The target is aspartate kinase from Balneolaceae, possibly a single domain of it.

Target sequence: MEIIKIELGKLLKSVSESRDFCIDRLISSLINREGILDIKKSNLVTDKPQLTISFDPEIISEYQVKRMVQETANSLNQTFGHFQIRLNEFKDYGKLKAASAVLKNMKGVMNVLIVPTGSLFIEFNKYITQESILNEVIKNLNVLS

Starting antibody Fv, numbered sequentially along each chain: VH: QVQLQESGPGLVKPSETLSLTCTVSGFSVSGANVHWVRQAPGKGLEWLGVIFGGRIKDYNTPFTSRLTISVDTSKNQFSLKLSSVTAADTAVYYCARSRKNALDHWGQGTLVTVSS VL: EIVLTQSPDFQSVTPKEKVTITCRASQSVYKLLHWYQQKPDQSPKLLIKHASKLESGIPSRFSGSGSGTDFTLTINSLEAEDAATYYCQQGMEAPDTFGQGTKLEIK

A model of the two together, with the target as the first chain:
Amino acid sequence: MEIIKIELGKLLKSVSESRDFCIDRLISSLINREGILDIKKSNLVTDKPQLTISFDPEIISEYQVKRMVQETANSLNQTFGHFQIRLNEFKDYGKLKAASAVLKNMKGVMNVLIVPTGSLFIEFNKYITQESILNEVIKNLNVLS
Amino acid sequence: QVQLQESGPGLVKPSETLSLTCTVSGFSVSGANVHWVRQAPGKGLEWLGVIFGGRIKDYNTPFTSRLTISVDTSKNQFSLKLSSVTAADTAVYYCARSRKNALDHWGQGTLVTVSS
Amino acid sequence: EIVLTQSPDFQSVTPKEKVTITCRASQSVYKLLHWYQQKPDQSPKLLIKHASKLESGIPSRFSGSGSGTDFTLTINSLEAEDAATYYCQQGMEAPDTFGQGTKLEIK
């Protein structure tokens, strides 16, 4: 058994665990791979989250694990886009909730959530839609100040 | 065939050291993650710690000063030592292997009673 | 430390009925939540790994769902042999933690 540690901030463009759904996709891709034995989050005190990955070098080499992790992360970064709209850009919280409901039903929108600061956070598939299209829809809803 | 079996004295006096052995077969101790878990009579499961690949140890916070987990690769054995025991340490003690994060094989458990 | 809260603590159930047990985590464990069955005087037995993957040899009446913080174990058409205590467990972040358990009895 061999072990590596990987800093998530060097792999994924957005690494807030409450706002980055790509962490779940990365873990799911890795844990099911032959030769990967375990994945745990590091018990670090810092704001730099790490994954500890254990693997069987007789089945998959350290180089192959690092390459697979990097290639998966690159694909996630290329496929999914993120943006947010701050609460103070909306007329009120009710208008923010109305925008959220519309966006959740749009093609290519993967996730919409209200983060603890009250901002609207959006994840979308870049092959299906784009930020400019979603922003124009929001403007046409007459929900911004 | 994966097997784990706990062994050790069933009775330990207060203030002494509880010492248990987990004998394993069907897998290499150097390629395995083995956990210790205990269960007080009539209570739930309490995680004590893990040894990753015979090398990296991680202990539950209340036990960091009293607990030692080790491995003997020549005997295919894992060991637990818990010092300064009290009646609160009376429990069934399990060793368990994890794979892909889940505890997929458990020993039968051994009851340890702490009594004067 | 990640706290897992199960519901209910106890349930008496008629055979052939559907049983649902929930597990709520104090913070996200993604899909690294597992379910165990423990019968009296026996060691725990893995039922479901990674929230929804049925372990080999476990009857198909058992299923799991969830991701993040909210998880469910379902027993479709309860059998008498399913009388046991059920635990959820997270392995995402040390220390590993277990739910307090849910005891099922068969009427």

All structures and binding changes here are computed rather than measured, and reflect how a structure prediction model judges each variant's interface.

Q: What does VH F52D, in CDR-H2, do to the starting design?

A: The predicted effect is strongly negative. VH Phe52 rests against target Lys40, whereas the aspartate variant cannot be placed reliably on the target. A negative charge may be unwelcome so near target Asp38. The start remains the working design.

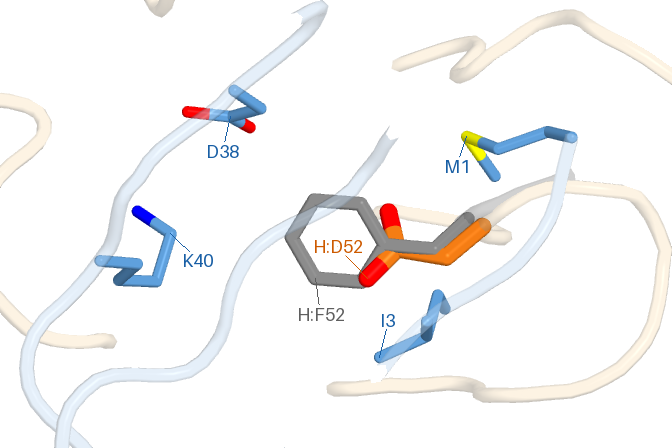
VH F52D is shown near target Met1, Ile3, Asp38 and Lys40, with the old side chain gray, the new one orange and target residues blue. Each close-up shows one of several predicted models, with close polar atoms joined by dashes; the text counts only contacts that most of the models share.

Q: How does VH I56P, in the same loop, fare?

A: It ranks far worse. VH Ile56 makes a hydrophobic contact with target Ile3, and with proline no clear binding mode emerges. Proline restricts the backbone and may distort the loop.

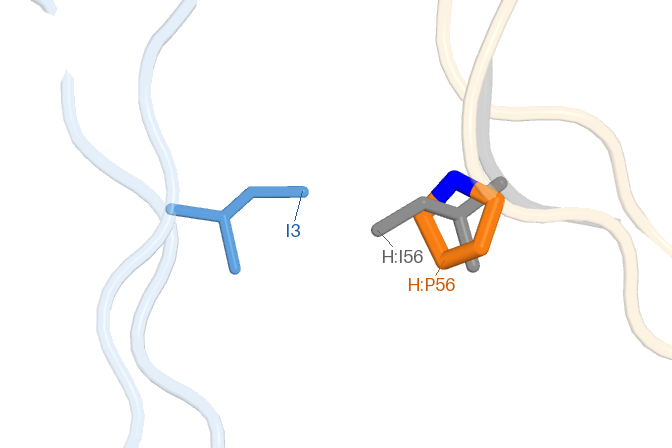
VH I56P is overlaid on the working design's pose beside target Ile3.

Q: What about VL E93G, in CDR-L3?

A: Predicted affinity is much lower. VL Glu93 forms a salt bridge with target Lys41, while the glycine candidate has no dependable placement. Glycine offers that lysine no side chain and probably loosens the loop as well.

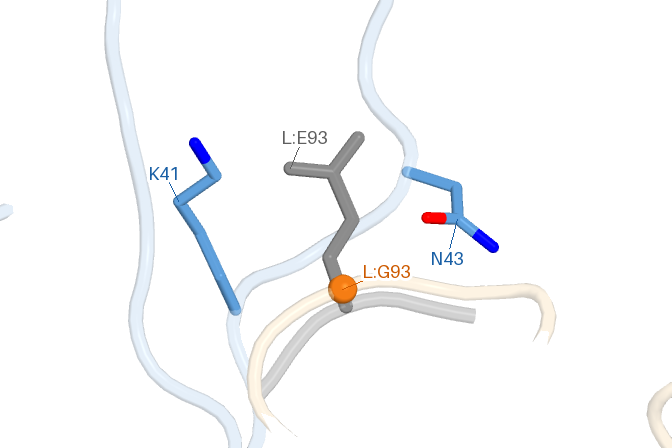
VL E93G is overlaid on the working design's pose near target Lys41 and Asn43.

Q: What follows from VH R55I, in CDR-H2?

A: This candidate is predicted to bind far worse. VH Arg55 only grazes target Met1, yet replacing it leaves the complex uncertain. The contacts do not explain so large an effect.

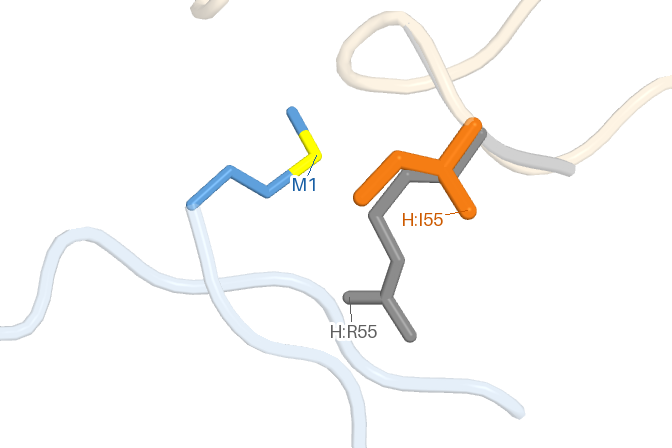
VH R55I is overlaid on the working design's pose next to target Met1.

Q: How do VH D58E/R99Y and VL M92Y/E93Q perform together?

A: They outperform the start in silico. In CDR-H3, VH Tyr99 lies against target Leu37, which the arginine hardly reached. In CDR-H2, VH Glu58 brushes target Lys40 and Asn43, where the shorter aspartate had no lasting contact. VL Tyr92 loses methionine's contact with target Ile27 but keeps the packing and backbone hydrogen bond with Lys41. VL Gln93 trades the salt bridge to that lysine for a hydrogen bond and packing.

An aromatic ring plausibly suits the hydrophobic leucine, but no single edit can be credited. All four carry forward into the working design.

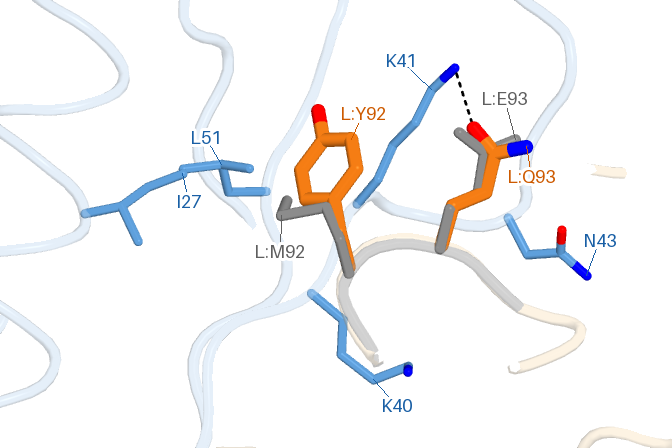
VL M92Y/E93Q is shown with target Ile27, Lys40, Lys41, Asn43 and Leu51.

Q: What happens when VH F52V is added?

A: Predicted affinity is much higher. The phenylalanine's contact with target Lys40 goes, and VH Val52 merely skims target Met1 and Ile3. Meanwhile, VH Asn33 exchanges its contact with target Met1 for a hydrogen bond to Asp38, and VL Tyr92 now leans on target Lys40. A smaller, uncharged side chain may let its neighbors settle without the charge penalty suspected for aspartate. The edit joins the working design.

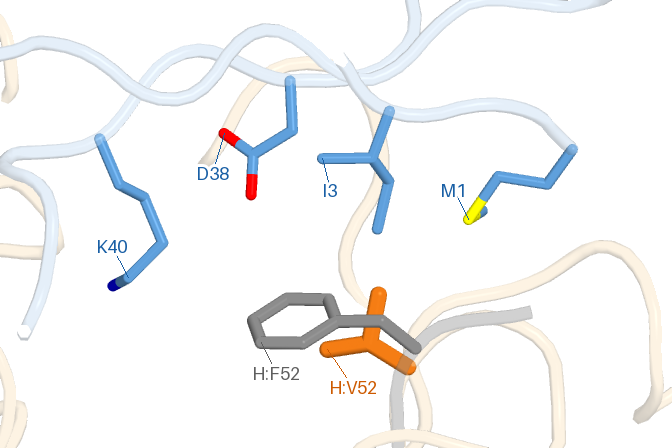
VH F52V is shown with target Met1, Ile3, Asp38 and Lys40.

Q: Where does VH Y99M with VL S28Y/Y92D/A94N rank?

A: It ranks far worse than the working design. VH Met99 still meets target Leu37. VL Tyr28 reaches target Phe21, Asp24 and Asn111 from a previously idle CDR-L1 position, and VL Asn94 hydrogen-bonds to target Lys40, which alanine only grazed.

However, VL Asp92 gives up tyrosine's packing against target Lys40 and Leu51 and, despite a salt bridge to Lys41, sits near the like charge of Asp24. Other contacts shift too, with VH Asn101 losing a hydrogen bond to target Asp38 and VH Ser98 gaining one. Repulsion and lost packing may outweigh the additions, though this candidate isolates no edit.

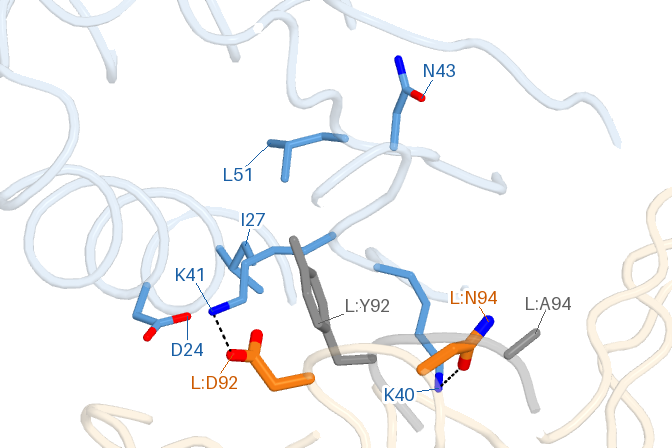
VL Y92D/A94N is shown with target Asp24, Ile27, Lys40, Lys41, Asn43 and Leu51.

Q: What is the effect of VH E58G/N101P with VL S28R/Y30E?

A: The predicted effect is sharply negative, with no trustworthy arrangement of the complex. In the working design, VH Glu58 hydrogen-bonds to target Asn43, and VH Asn101 to target Asp38 and the Ile39 backbone. VL Tyr30 bonds to target Asp20 and covers Ile23, Asp24 and Ile27, while VL Ser28 has no steady partner. Proline cannot donate a backbone hydrogen bond, and glutamate would face an acidic helix, so either could contribute.

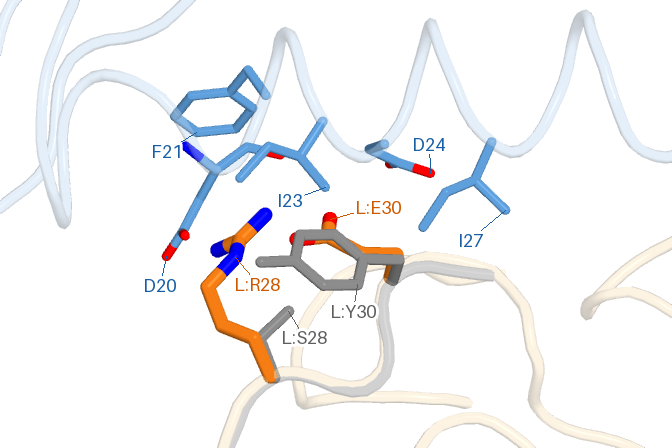
VL S28R/Y30E is overlaid on the working design's pose near target Asp20, Phe21, Ile23, Asp24 and Ile27.

Q: How does VL Y30Q, in CDR-L1, do alone?

A: It underperforms by a wide margin in silico. VL Gln30 still touches target Ile23, Asp24 and Ile27 and bonds to the Asp24 backbone, but no longer reaches Asp20. The salt bridge from VL Lys31 to target Asp24 disappears, as does the contact of VH Tyr99 with target Leu37, despite some new packing elsewhere. Tyrosine's rigid ring and hydroxyl seem to position the binder along this helix.

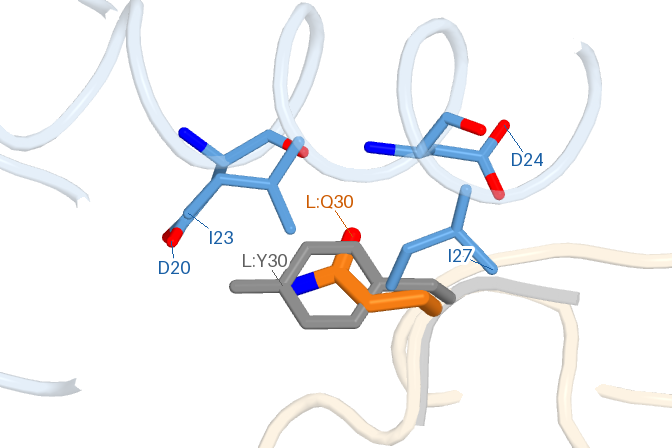
VL Y30Q is shown with target Asp20, Ile23, Asp24 and Ile27.

Q: What comes of VH N101Y with VL Y30L/K31R/Y92F?

A: The candidate is predicted to bind much worse, and it is modelled on a different surface. VH Tyr101 leaves target Asp38 and Ile39 for a patch around Lys107 and Thr129. VL Leu30 and Arg31 leave the Asp24 helix, the former meeting target Val102 and Val137 and the latter grazing Asn140. VL Phe92 pairs with the backbone of target Lys107 instead of Lys41. The move probably reflects lost polar anchors at the original site.

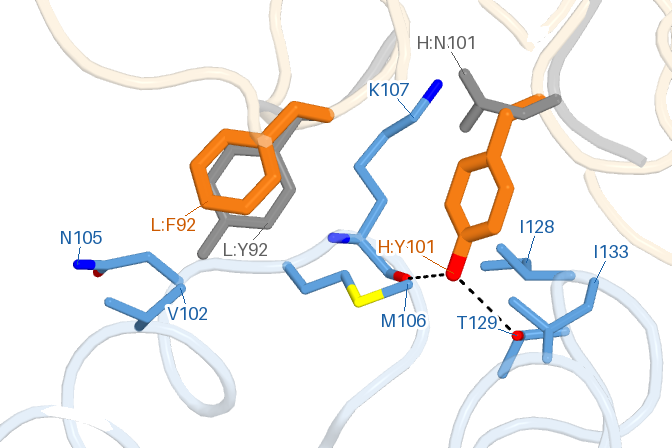
VH N101Y and VL Y92F are shown near target Val102, Met106, Lys107 and Thr129, with the working design overlaid on the candidate's pose.

Q: And VH N101Q with VL Y30S/K31S/A94I?

A: Predicted affinity is far lower, and the binding geometry is unresolved. The serines remove the VL Tyr30 ring and the VL Lys31 charge, both of which engage target Asp24. Glutamine may be too long to reproduce the hydrogen bonds of VH Asn101, and VL Ile94 adds bulk near target Lys40 and Asn43. Their individual effects cannot be separated.

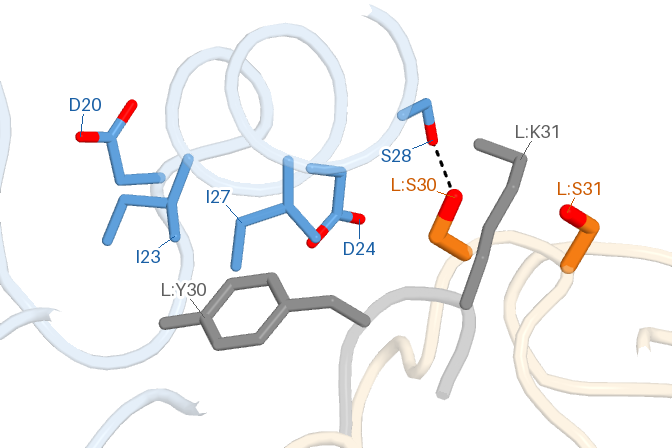
VL Y30S/K31S is shown with target Asp20, Ile23, Asp24, Ile27 and Ser28.

Q: How does VH K100A with VL S28G/Y30L/Q93E compare?

A: It ranks far worse and finds no convincing position on the target. VH Lys100 hydrogen-bonds to the backbone of target Ile31, Arg33 and Ile36, which alanine's side chain cannot do. VL Leu30 lacks the hydroxyl that reaches target Asp20. Both are likelier causes than VL Gly28, at a position without steady contact, or VL Glu93, which restores the original partner of target Lys41.

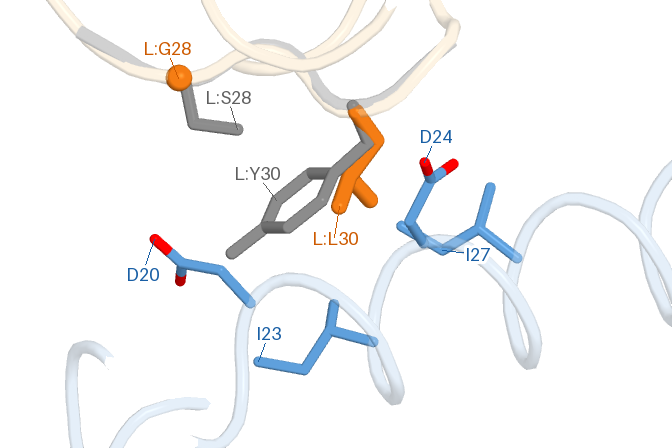
VL S28G/Y30L is overlaid on the working design's pose near target Asp20, Ile23, Asp24 and Ile27.

Q: What does VL Y92D do by itself?

A: It has a large negative predicted effect. VL Tyr92 lies against target Lys40, Lys41 and Leu51, and with aspartate no reliable complex is obtained. This edit alone is therefore enough for a steep drop, supporting the idea that a short, acidic side chain sacrifices packing and is repelled by target Asp24.

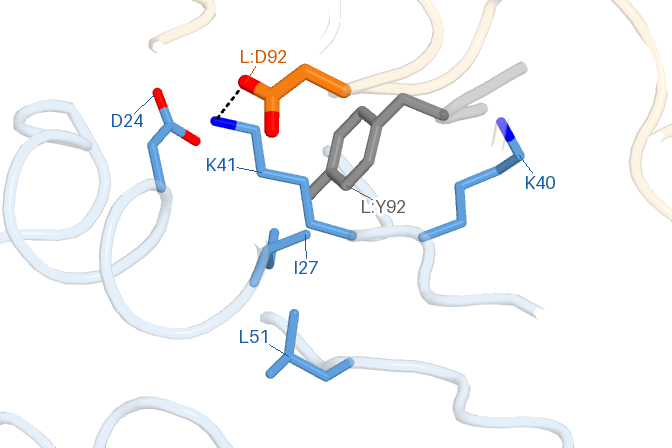
VL Y92D is shown with target Asp24, Ile27, Lys40, Lys41 and Leu51.

Q: What results from VH A32V/K100Y with VL G91R/A94K?

A: The combination underperforms heavily in silico, and its placement is uncertain. VH Ala32, in CDR-H1, and VL Ala94 make only glancing contacts, while the VL Gly91 backbone bonds to target Lys40. The VL edits would crowd that lysine with positive charge, and VH Tyr100 lacks the amino group that bonds to the target backbone. Any of these changes could matter.

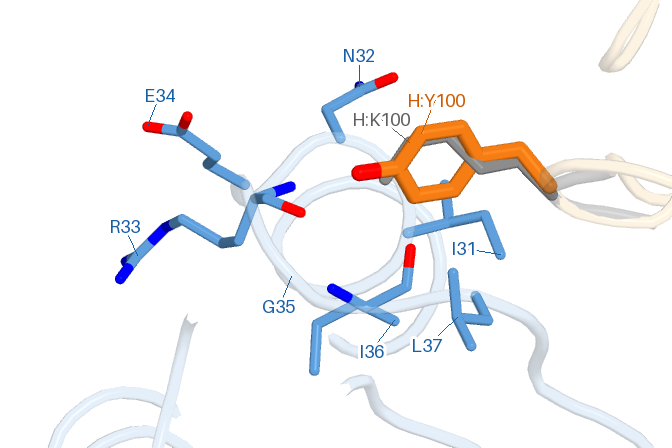
VH K100Y is overlaid on the working design's pose beside target Ile31 through Leu37.

The best design overall carries VH F52V/D58E/R99Y and VL M92Y/E93Q. Its interface is modelled with confidence, and it is predicted to bind far better than the start.

Its sequence: VH: QVQLQESGPGLVKPSETLSLTCTVSGFSVSGANVHWVRQAPGKGLEWLGVIVGGRIKEYNTPFTSRLTISVDTSKNQFSLKLSSVTAADTAVYYCARSYKNALDHWGQGTLVTVSS VL: EIVLTQSPDFQSVTPKEKVTITCRASQSVYKLLHWYQQKPDQSPKLLIKHASKLESGIPSRFSGSGSGTDFTLTINSLEAEDAATYYCQQGYQAPDTFGQGTKLEIK

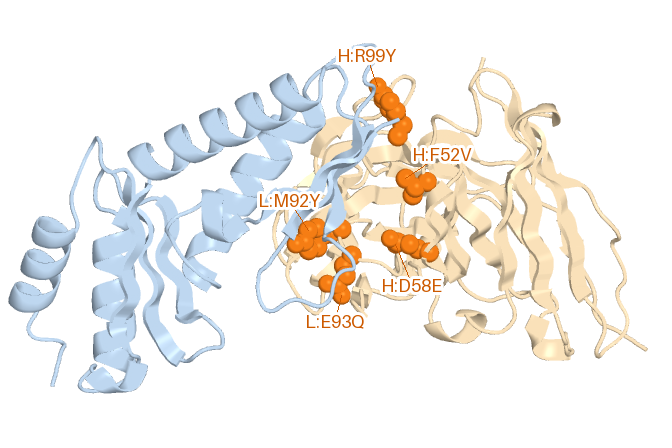
The whole final complex is shown with the target pale blue, the binder pale orange and side chains that differ from the start as orange spheres.

The predictions favor a binder that holds both the target's Leu37 to Lys41 strand and its Asp20 to Asn32 helix. Along the strand and the loop before it, they favor keeping the hydrogen bonds of VH Lys100 and Asn101, although these were changed only in combinations. The best design also places tyrosines at VH 99 and VL 92 for packing, polar VH Glu58 and VL Gln93 by target Asn43 and Lys41, and VL Gly91 and acidic Asp96 by target Lys40. At VH 52, small, nonpolar valine is preferred. On the helix, the favored arrangement is aromatic VL Tyr30, with positive VL Lys31 facing target Asp24.

The predictions disfavor aspartate at VH 52 or VL 92, isoleucine at VH 55, proline at VH 56, glycine at VL 93 and loss of the tyrosine at VL 30.